# Nanobody variants against a Pop8-like protein

The target was the ribonucleases P/MRP subunit Pop8-like domain-containing protein from Agaricomycetes.

Target sequence: MQHPFRSDYHYILLSVSPPNVDALALRKKLQDALTQSFGLTSSSIFIDILWIADKGEQFVIRVNKEDGAKLLAAIVAWSDPPRFSLVKESPFLPSLLQEGA

Starting nanobody, numbered sequentially along the chain: QVQLVESGGGVVQAGGSLRLSCAASGSTDNILSMAWYRQAPGNVRRLVAAIMVADGSTNYEDSVRGRFTISRDNAENTVSLQMNSLKPEDTAIYYCNVYTRSSRVYQLDPSWGQGTQVTVSS

The two are predicted to dock like this:
Amino acid sequence: MQHPFRSDYHYILLSVSPPNVDALALRKKLQDALTQSFGLTSSSIFIDILWIADKGEQFVIRVNKEDGAKLLAAIVAWSDPPRFSLVKESPFLPSLLQEGA
Amino acid sequence: QVQLVESGGGVVQAGGSLRLSCAASGSTDNILSMAWYRQAPGNVRRLVAAIMVADGSTNYEDSVRGRFTISRDNAENTVSLQMNSLKPEDTAIYYCNVYTRSSRVYQLDPSWGQGTQVTVSS
């Protein structure tokens, strides 16, 4: 197949409360949520942080497409601070940034 | 930084075709996405089509799906928009856009071309 017909990646705009600009902390807490919901074997899920808002109230991540549903389920189940919420997701980064660029 | 040069705009009759081209130069190694936007008089700039560099996936605004095709030449960092079956409502300034990872950690930089006018006469 010379051209892909489907996306390999998902881009996810998340809000976080309380706000946090520390990418290592954000990544760690997302991994903690994954571990709580799916066990330590989910700790290999790659989370690429692309953008963090200046005040830390929102951030954008890239994940492999097959991992997106697991991540979203994990944050819904996660009850400790910080609280993560889905704002928007898309296989197309510009779609996430058009409104808040 | 990325510099964008658009070409291919013009005046065409309804039902006709145009091909827009946008050449990216400069620091192109960190481009995440390339896209075409358009802005009709009195309206906001809207996304028309996008292509993701990492996997080549494409998407289109509903009103252009099936008529417009975005494509990328990997060797030249050129993105093109083939526009077929053009309608008067496609009249707009078309802008090339890229998003790159910024040299600032966890930031994204948009770059924009100057725009190229497409006018579709009835």

All structures and binding changes described here were predicted by computation, not measured.

Variant 1. With CDR3 Tyr106 mutated to Ser, the nanobody seemed, by prediction, to bind less strongly than the starting design, which remained the current lead. Tyr106 had packed against target Ala23, Ile49, Trp51 and Ile52 and made a backbone-to-backbone hydrogen bond with Ile52. Serine only grazed target Ile49 and Leu50. Neighbouring Gln107 gained a backbone bond to target Leu50, but this apparently could not replace a ring covering a hydrophobic patch.

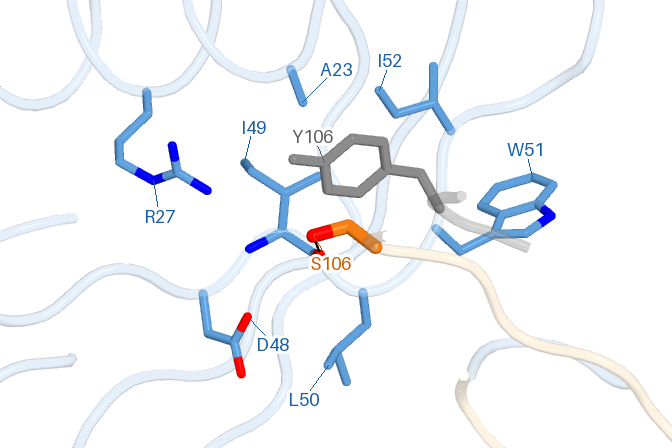
Tyr106 to Ser near target Ala23, Ile49, Trp51 and Ile52, with the old side chain gray, the new one orange and target residues blue. Here and below, any dashes link polar atoms that lie close in one sampled model; the discussion ignores those that don't recur across predictions.

Variant 2. Introducing Leu32 to Val in CDR1 was predicted to lower binding. Both side chains packed on target Leu93, and in CDR2 Asp55 lost its contact with target Asp8. The shorter valine may have fitted Leu93 less snugly, but the contacts gave no clear explanation. Leu32 was kept.

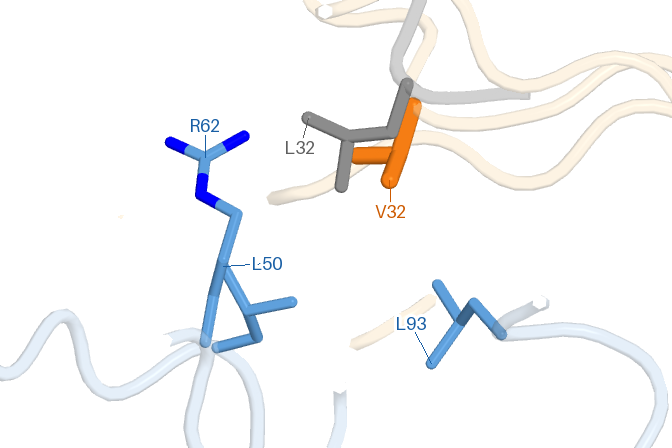
Leu32 to Val, with target Leu50, Arg62 and Leu93.

Variant 3. Introduced into CDR2 of the current lead, Asp55 to Gln and Ser57 to Val produced a predicted loss in binding. Asp55 had hydrogen-bonded to target Ser7 and the Asp8 backbone, despite sitting near Asp8's like charge. Glutamine removed that repulsion and still packed on Asp8 and Tyr9, but bonded only to the Ser7 backbone. Val57 kept serine's contact with target Phe92 and lost the one with Ser7. Either mutation could have been responsible, and neither was kept.

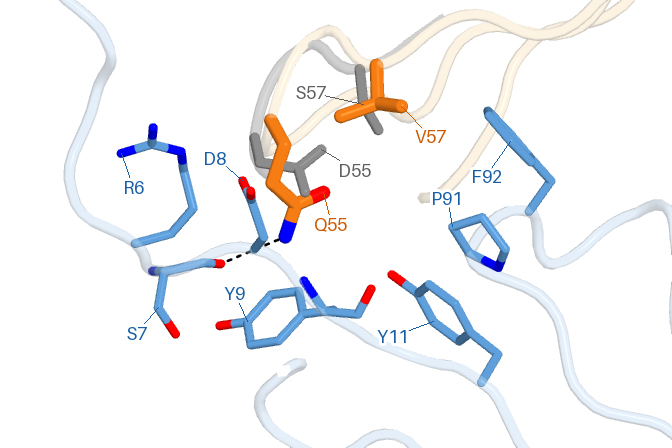
Asp55 to Gln and Ser57 to Val, with target Ser7, Asp8, Tyr9 and Phe92.

Variant 4. The variant with Gly56 to Ile and Ser57 to Gln, both in CDR2, was expected to bind about as well as the current lead, which stayed in place. Gly56 had brushed target Pro4, and isoleucine found no lasting contact. Gln57 packed on target Asp8 and Phe92 and hydrogen-bonded to the Tyr9 backbone, while Asp55 exchanged its bonds to target Ser7 and Asp8 for one to Arg6. This target loop seemed to accept more than one arrangement of polar partners.

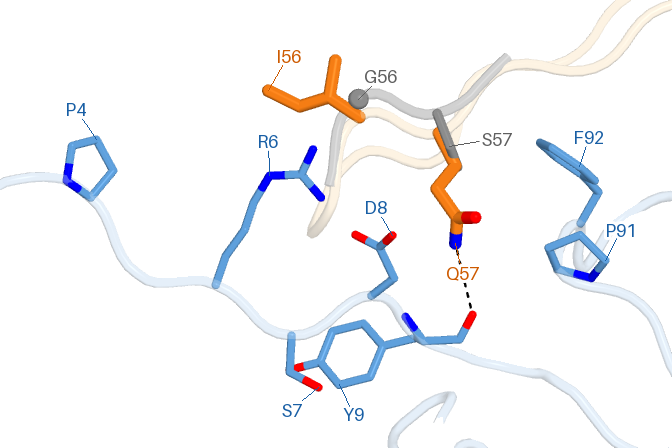
Ser57 to Gln and Gly56 to Ile, with target Pro4, Arg6, Asp8, Tyr9 and Phe92.

Variant 5. For Met52 to Phe in CDR2, the predicted verdict was strongly detrimental, and the mutation was dropped. Methionine had nestled against target Tyr11, Phe92 and Leu93. The variant could not be placed reliably on the target, so its contacts were unknown. A rigid ring plausibly could not follow the shape that the flexible methionine chain had filled.

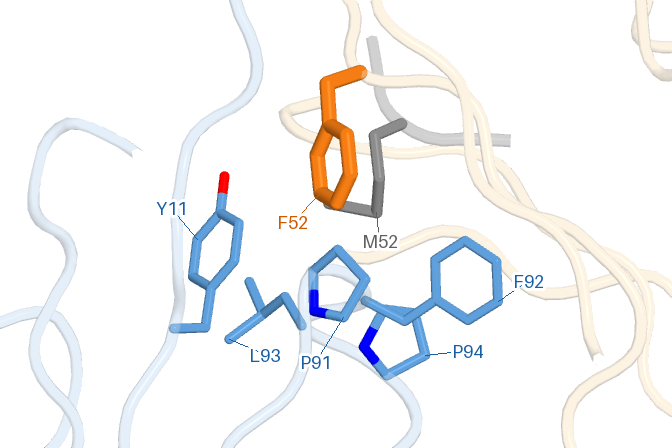
Met52 to Phe, with target Tyr11, Phe92 and Leu93.

Variant 6. With Tyr106 to Gly and Leu108 to Asp in CDR3, modelled binding appeared far weaker than in the current lead, and no dependable complex emerged. Glycine removed the ring that had covered target Ala23, Ile49, Trp51 and Ile52. Aspartate put a charge where leucine had lain against target Leu50, Trp51, Leu93 and Leu97. Losing both hydrophobic anchors was the likely cause, though their shares could not be separated. Both original residues stayed.

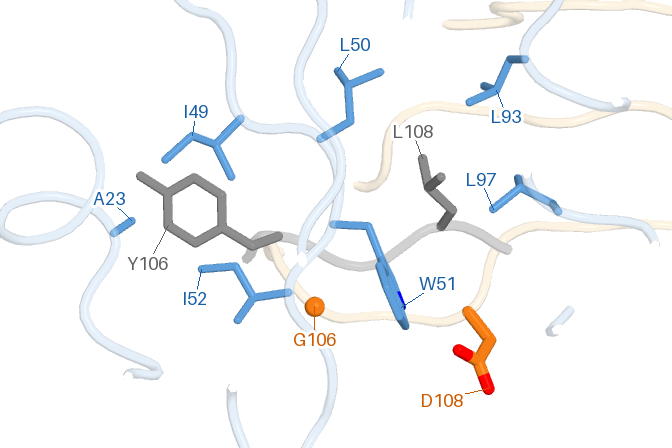
Tyr106 to Gly and Leu108 to Asp, laid onto the earlier design's pose, with target Ala23, Ile49, Leu50, Trp51, Ile52, Leu93 and Leu97.

Variant 7. Introducing Met52 to Glu was predicted to lower binding sharply. Glutamate hydrogen-bonded to target Tyr11 and packed on Tyr11 and Phe92, but lost methionine's contact with Leu93. Asp55 also lost its bond to target Ser7. One new hydrogen bond probably could not pay for placing a carboxylate among nonpolar side chains, and Met52 remained.

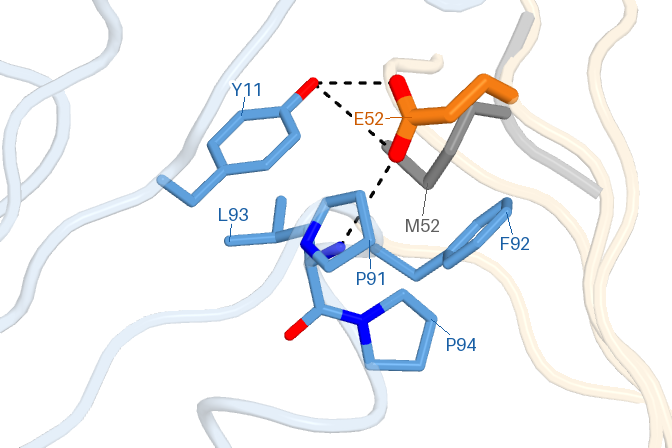
Met52 to Glu, with target Tyr11, Phe92 and Leu93.

Variant 8. Together, Ala54 to Ser and Ser57 to Arg in CDR2 and Tyr99 to Phe in CDR3 produced a loss in computed binding. Ser54 kept alanine's packing on target Tyr9 and added a bond to the Ser7 backbone. Arg57 bonded to the Tyr9 backbone but came near the like charge of target Lys65, and Asp55 again traded its Ser7 and Asp8 bonds for one to Arg6. Phe99 packed on target Pro94 and Leu97 as tyrosine had. Charge repulsion may have contributed, but no mutation was isolated and none was kept.

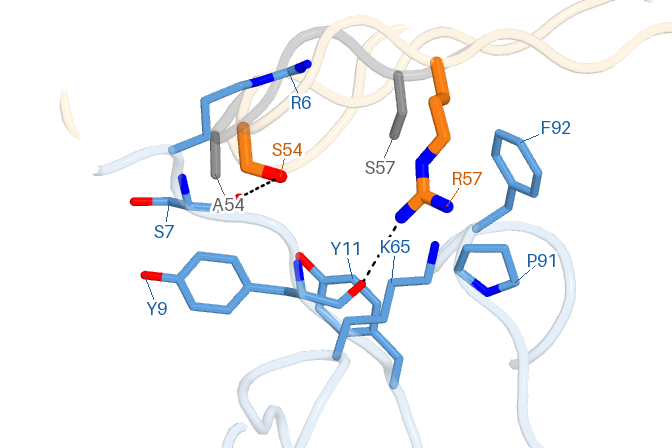
Ser57 to Arg and Ala54 to Ser, with target Ser7, Tyr9, Lys65 and Phe92.

Variant 9. The variant with Ser57 to Gly and Tyr106 to Phe was expected to match the current lead in binding, and did not replace it. Phe106 reproduced tyrosine's packing and its backbone bond with target Ile52, suggesting that the ring mattered more than the hydroxyl. Gly57 only skimmed target Arg6 and Phe92, and Asp55 lost its bond to target Ser7, with no evident net cost.

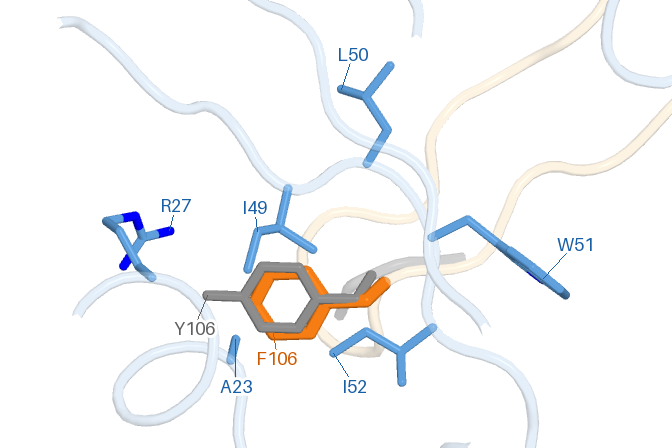
Tyr106 to Phe, with target Ala23, Ile49, Trp51 and Ile52.

Variant 10. Ser33 to Asp in CDR1 with Asn59 to Arg in CDR2 was predicted to be highly detrimental, and the pair was discarded. Ser33 had rested on target Pro94 and Asn59 on target Phe92. The variant's position on the target was too uncertain to read contacts from. Both mutations brought charge to a nonpolar surface, which may explain the result.

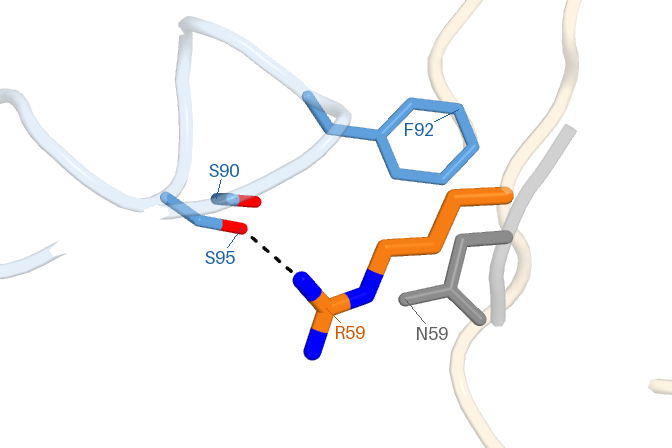
Asn59 to Arg, with target Ser90, Phe92 and Ser95.

Variant 11. The Met52 to Tyr variant seemed, in the prediction, to bind far less strongly than the current lead and was set aside. Like phenylalanine, tyrosine gave no trustworthy complex. The two results suggested that the space against target Tyr11, Phe92 and Leu93 could not accommodate an aromatic ring, with or without a hydroxyl.

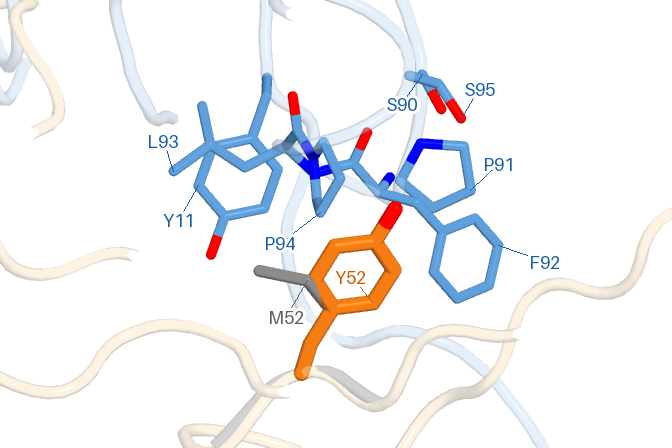
Met52 to Tyr, laid onto the earlier design's pose, with target Tyr11, Phe92, Leu93 and Pro94.

Variant 12. Introducing Asp55 to Trp and Ser57 to Asp was predicted to reduce binding, so the current lead stood. Trp55 lay along target Arg6, Ser7 and Asp8 and bonded to the Ser7 backbone, but lost aspartate's Asp8 backbone bond and Tyr9 packing. Asp57 kept the contact with target Phe92, lost Ser7 and sat near Asp8. The charge repulsion had thus merely moved, and extra bulk against this polar loop apparently did not compensate.

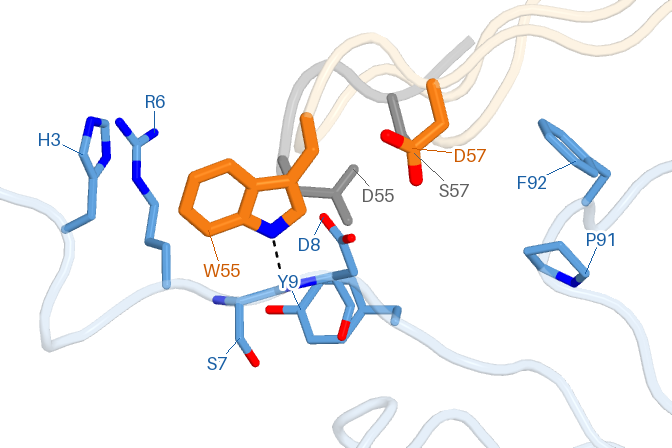
Asp55 to Trp and Ser57 to Asp, with target Arg6, Ser7, Asp8, Tyr9 and Phe92.

Variant 13. Introduced into the current lead, Ala50 to Val in CDR2 produced a predicted gain in binding. Alanine had scarcely reached target Pro94, whereas valine packed against both Phe92 and Pro94. Its two extra methyl groups probably filled a gap over this hydrophobic surface, outweighing the loss of Ser57's contact with target Ser7. This variant became the current lead.

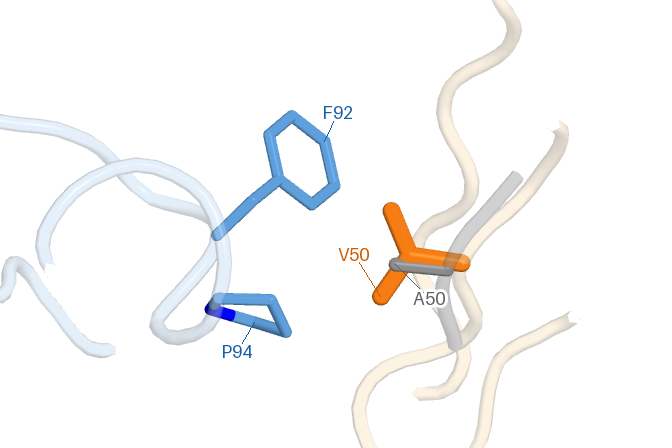
Ala50 to Val, with target Phe92 and Pro94.

Variant 14. The variant combining Thr58 to Val in CDR2 with Tyr99 to Phe and Tyr106 to Phe was expected to bind far less tightly than the current lead. It had no reliable placement and was dropped. Thr58 had only a glancing contact with target Phe92, and each phenylalanine had preserved its tyrosine's contacts in an earlier variant. The known contacts did not explain so large a loss from three conservative mutations.

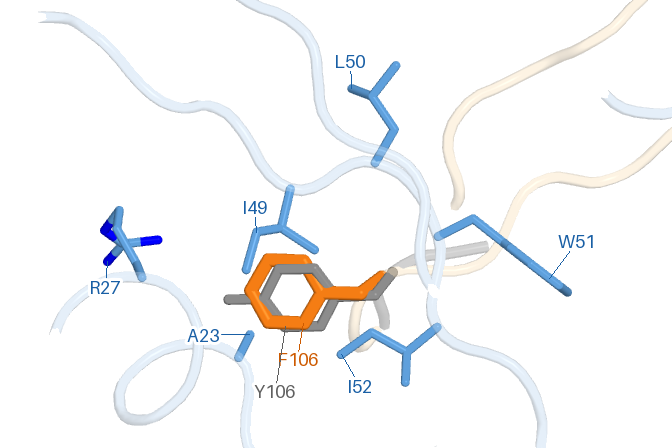
Tyr106 to Phe, with target Ala23, Arg27, Ile49, Trp51 and Ile52.

Variant 15. For Met52 to Trp, Asn59 to Tyr and Tyr106 to Phe, the computed verdict was severely detrimental, with no credible complex, and none was carried forward. Trp52 was the main suspect, since smaller rings alone had fared very poorly against target Tyr11, Phe92 and Leu93. Tyr59 also added bulk where asparagine had touched Phe92, and effects from it or Phe106 could not be excluded.

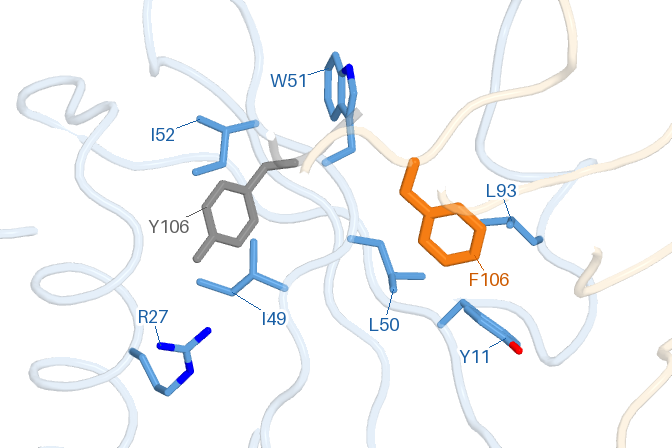
Tyr106 to Phe, laid onto the earlier design's pose, with target Ile49, Leu50, Trp51 and Ile52.

Variant 16. With Thr58 to Ile in CDR2 and Val105 to Pro in CDR3, modelled binding appeared stronger, and the variant became the current lead. Ile58 grazed target Phe92 as threonine had, and position 105 made no persistent contact before or after. Asp55 gained packing on target Tyr9, while Arg101 lost contact with target Leu50 and Tyr106 with target Trp51. These shifts did not account for the gain. Proline may have stiffened CDR3 just ahead of Tyr106, but it was not tested alone.

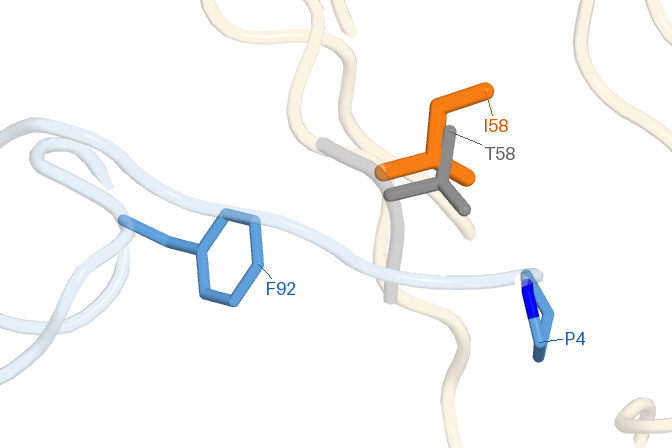
Thr58 to Ile, with target Pro4 and Phe92.

Variant 17. Introducing Ser57 to Ala in CDR2, with Tyr99 to Trp and Thr100 to Ser in CDR3, was predicted to raise binding, and all three were kept. Ala57 packed on target Ser7 and Phe92, and Trp99 on target Pro94 and Leu97, the same partners as before. Position 100 had no stable contact with either side chain. The larger indole may have covered its hydrophobic partners more fully, but no single mutation could be credited.

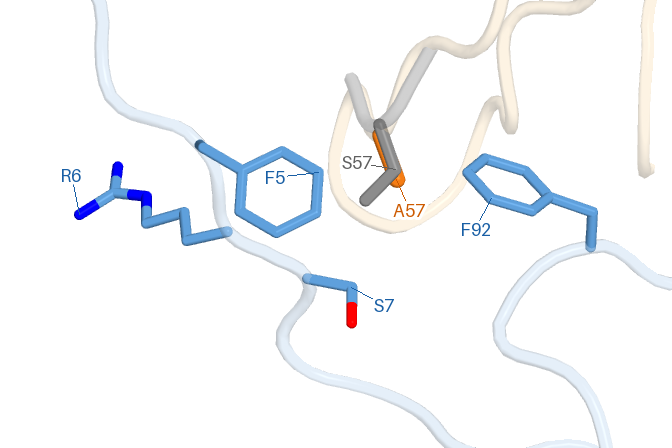
Ser57 to Ala, with target Phe5, Arg6, Ser7 and Phe92.

Variant 17 was the best design overall, with a confidently modelled interface and far stronger predicted binding than the start. It carried Ala50 to Val, Ser57 to Ala, Thr58 to Ile, Tyr99 to Trp, Thr100 to Ser and Val105 to Pro.

Final sequence: QVQLVESGGGVVQAGGSLRLSCAASGSTDNILSMAWYRQAPGNVRRLVAVIMVADGAINYEDSVRGRFTISRDNAENTVSLQMNSLKPEDTAIYYCNVWSRSSRPYQLDPSWGQGTQVTVSS

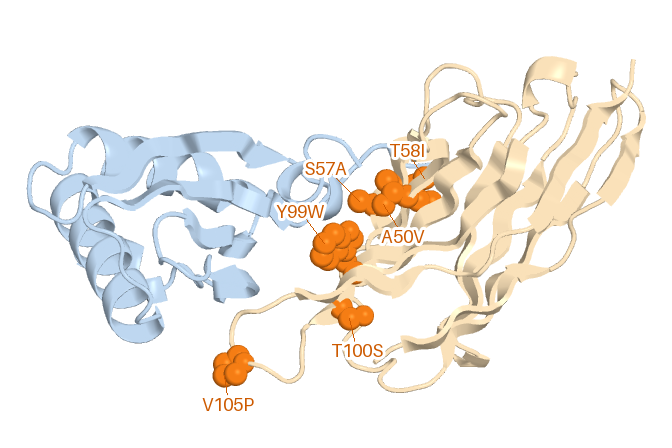
The final complex, with the target pale blue, the nanobody pale orange and side chains that differ from the start as orange spheres.

The predictions favored close-fitting, uncharged side chains over target Phe92, Leu93, Pro94 and Leu97. Nanobody Leu32, Val50, Met52 and Trp99 covered this surface, flanked by Ser33 and Asn59, and Val50 was the only gain traced to a single mutation. Position 52 favored slender, flexible methionine over every ring tried and over glutamate. On the target strand from Asp48 to Ile52, the predictions favored an aromatic residue at nanobody position 106 and retained Leu108, which bridged to target Leu93 and Leu97. Tyr106 and Gln107 hydrogen-bonded to the target's Ile52 backbone, and Arg101 formed a salt bridge with target Asp48.

At the interface's edge, the best design paired Asp55 with the backbone of target Asp8 and Tyr9, kept position 57 small, and hydrogen-bonded framework Tyr37 to target Gln98. Added hydrogen bonds along the target's Arg6 to Tyr9 loop brought no predicted gain. The predictions argued against shortening Leu32, removing the ring at 106, or putting bulk or charge at 52. Charged residues at 33, 57, 59 and 108 also appeared only in variants with weaker predicted binding, although always alongside other mutations.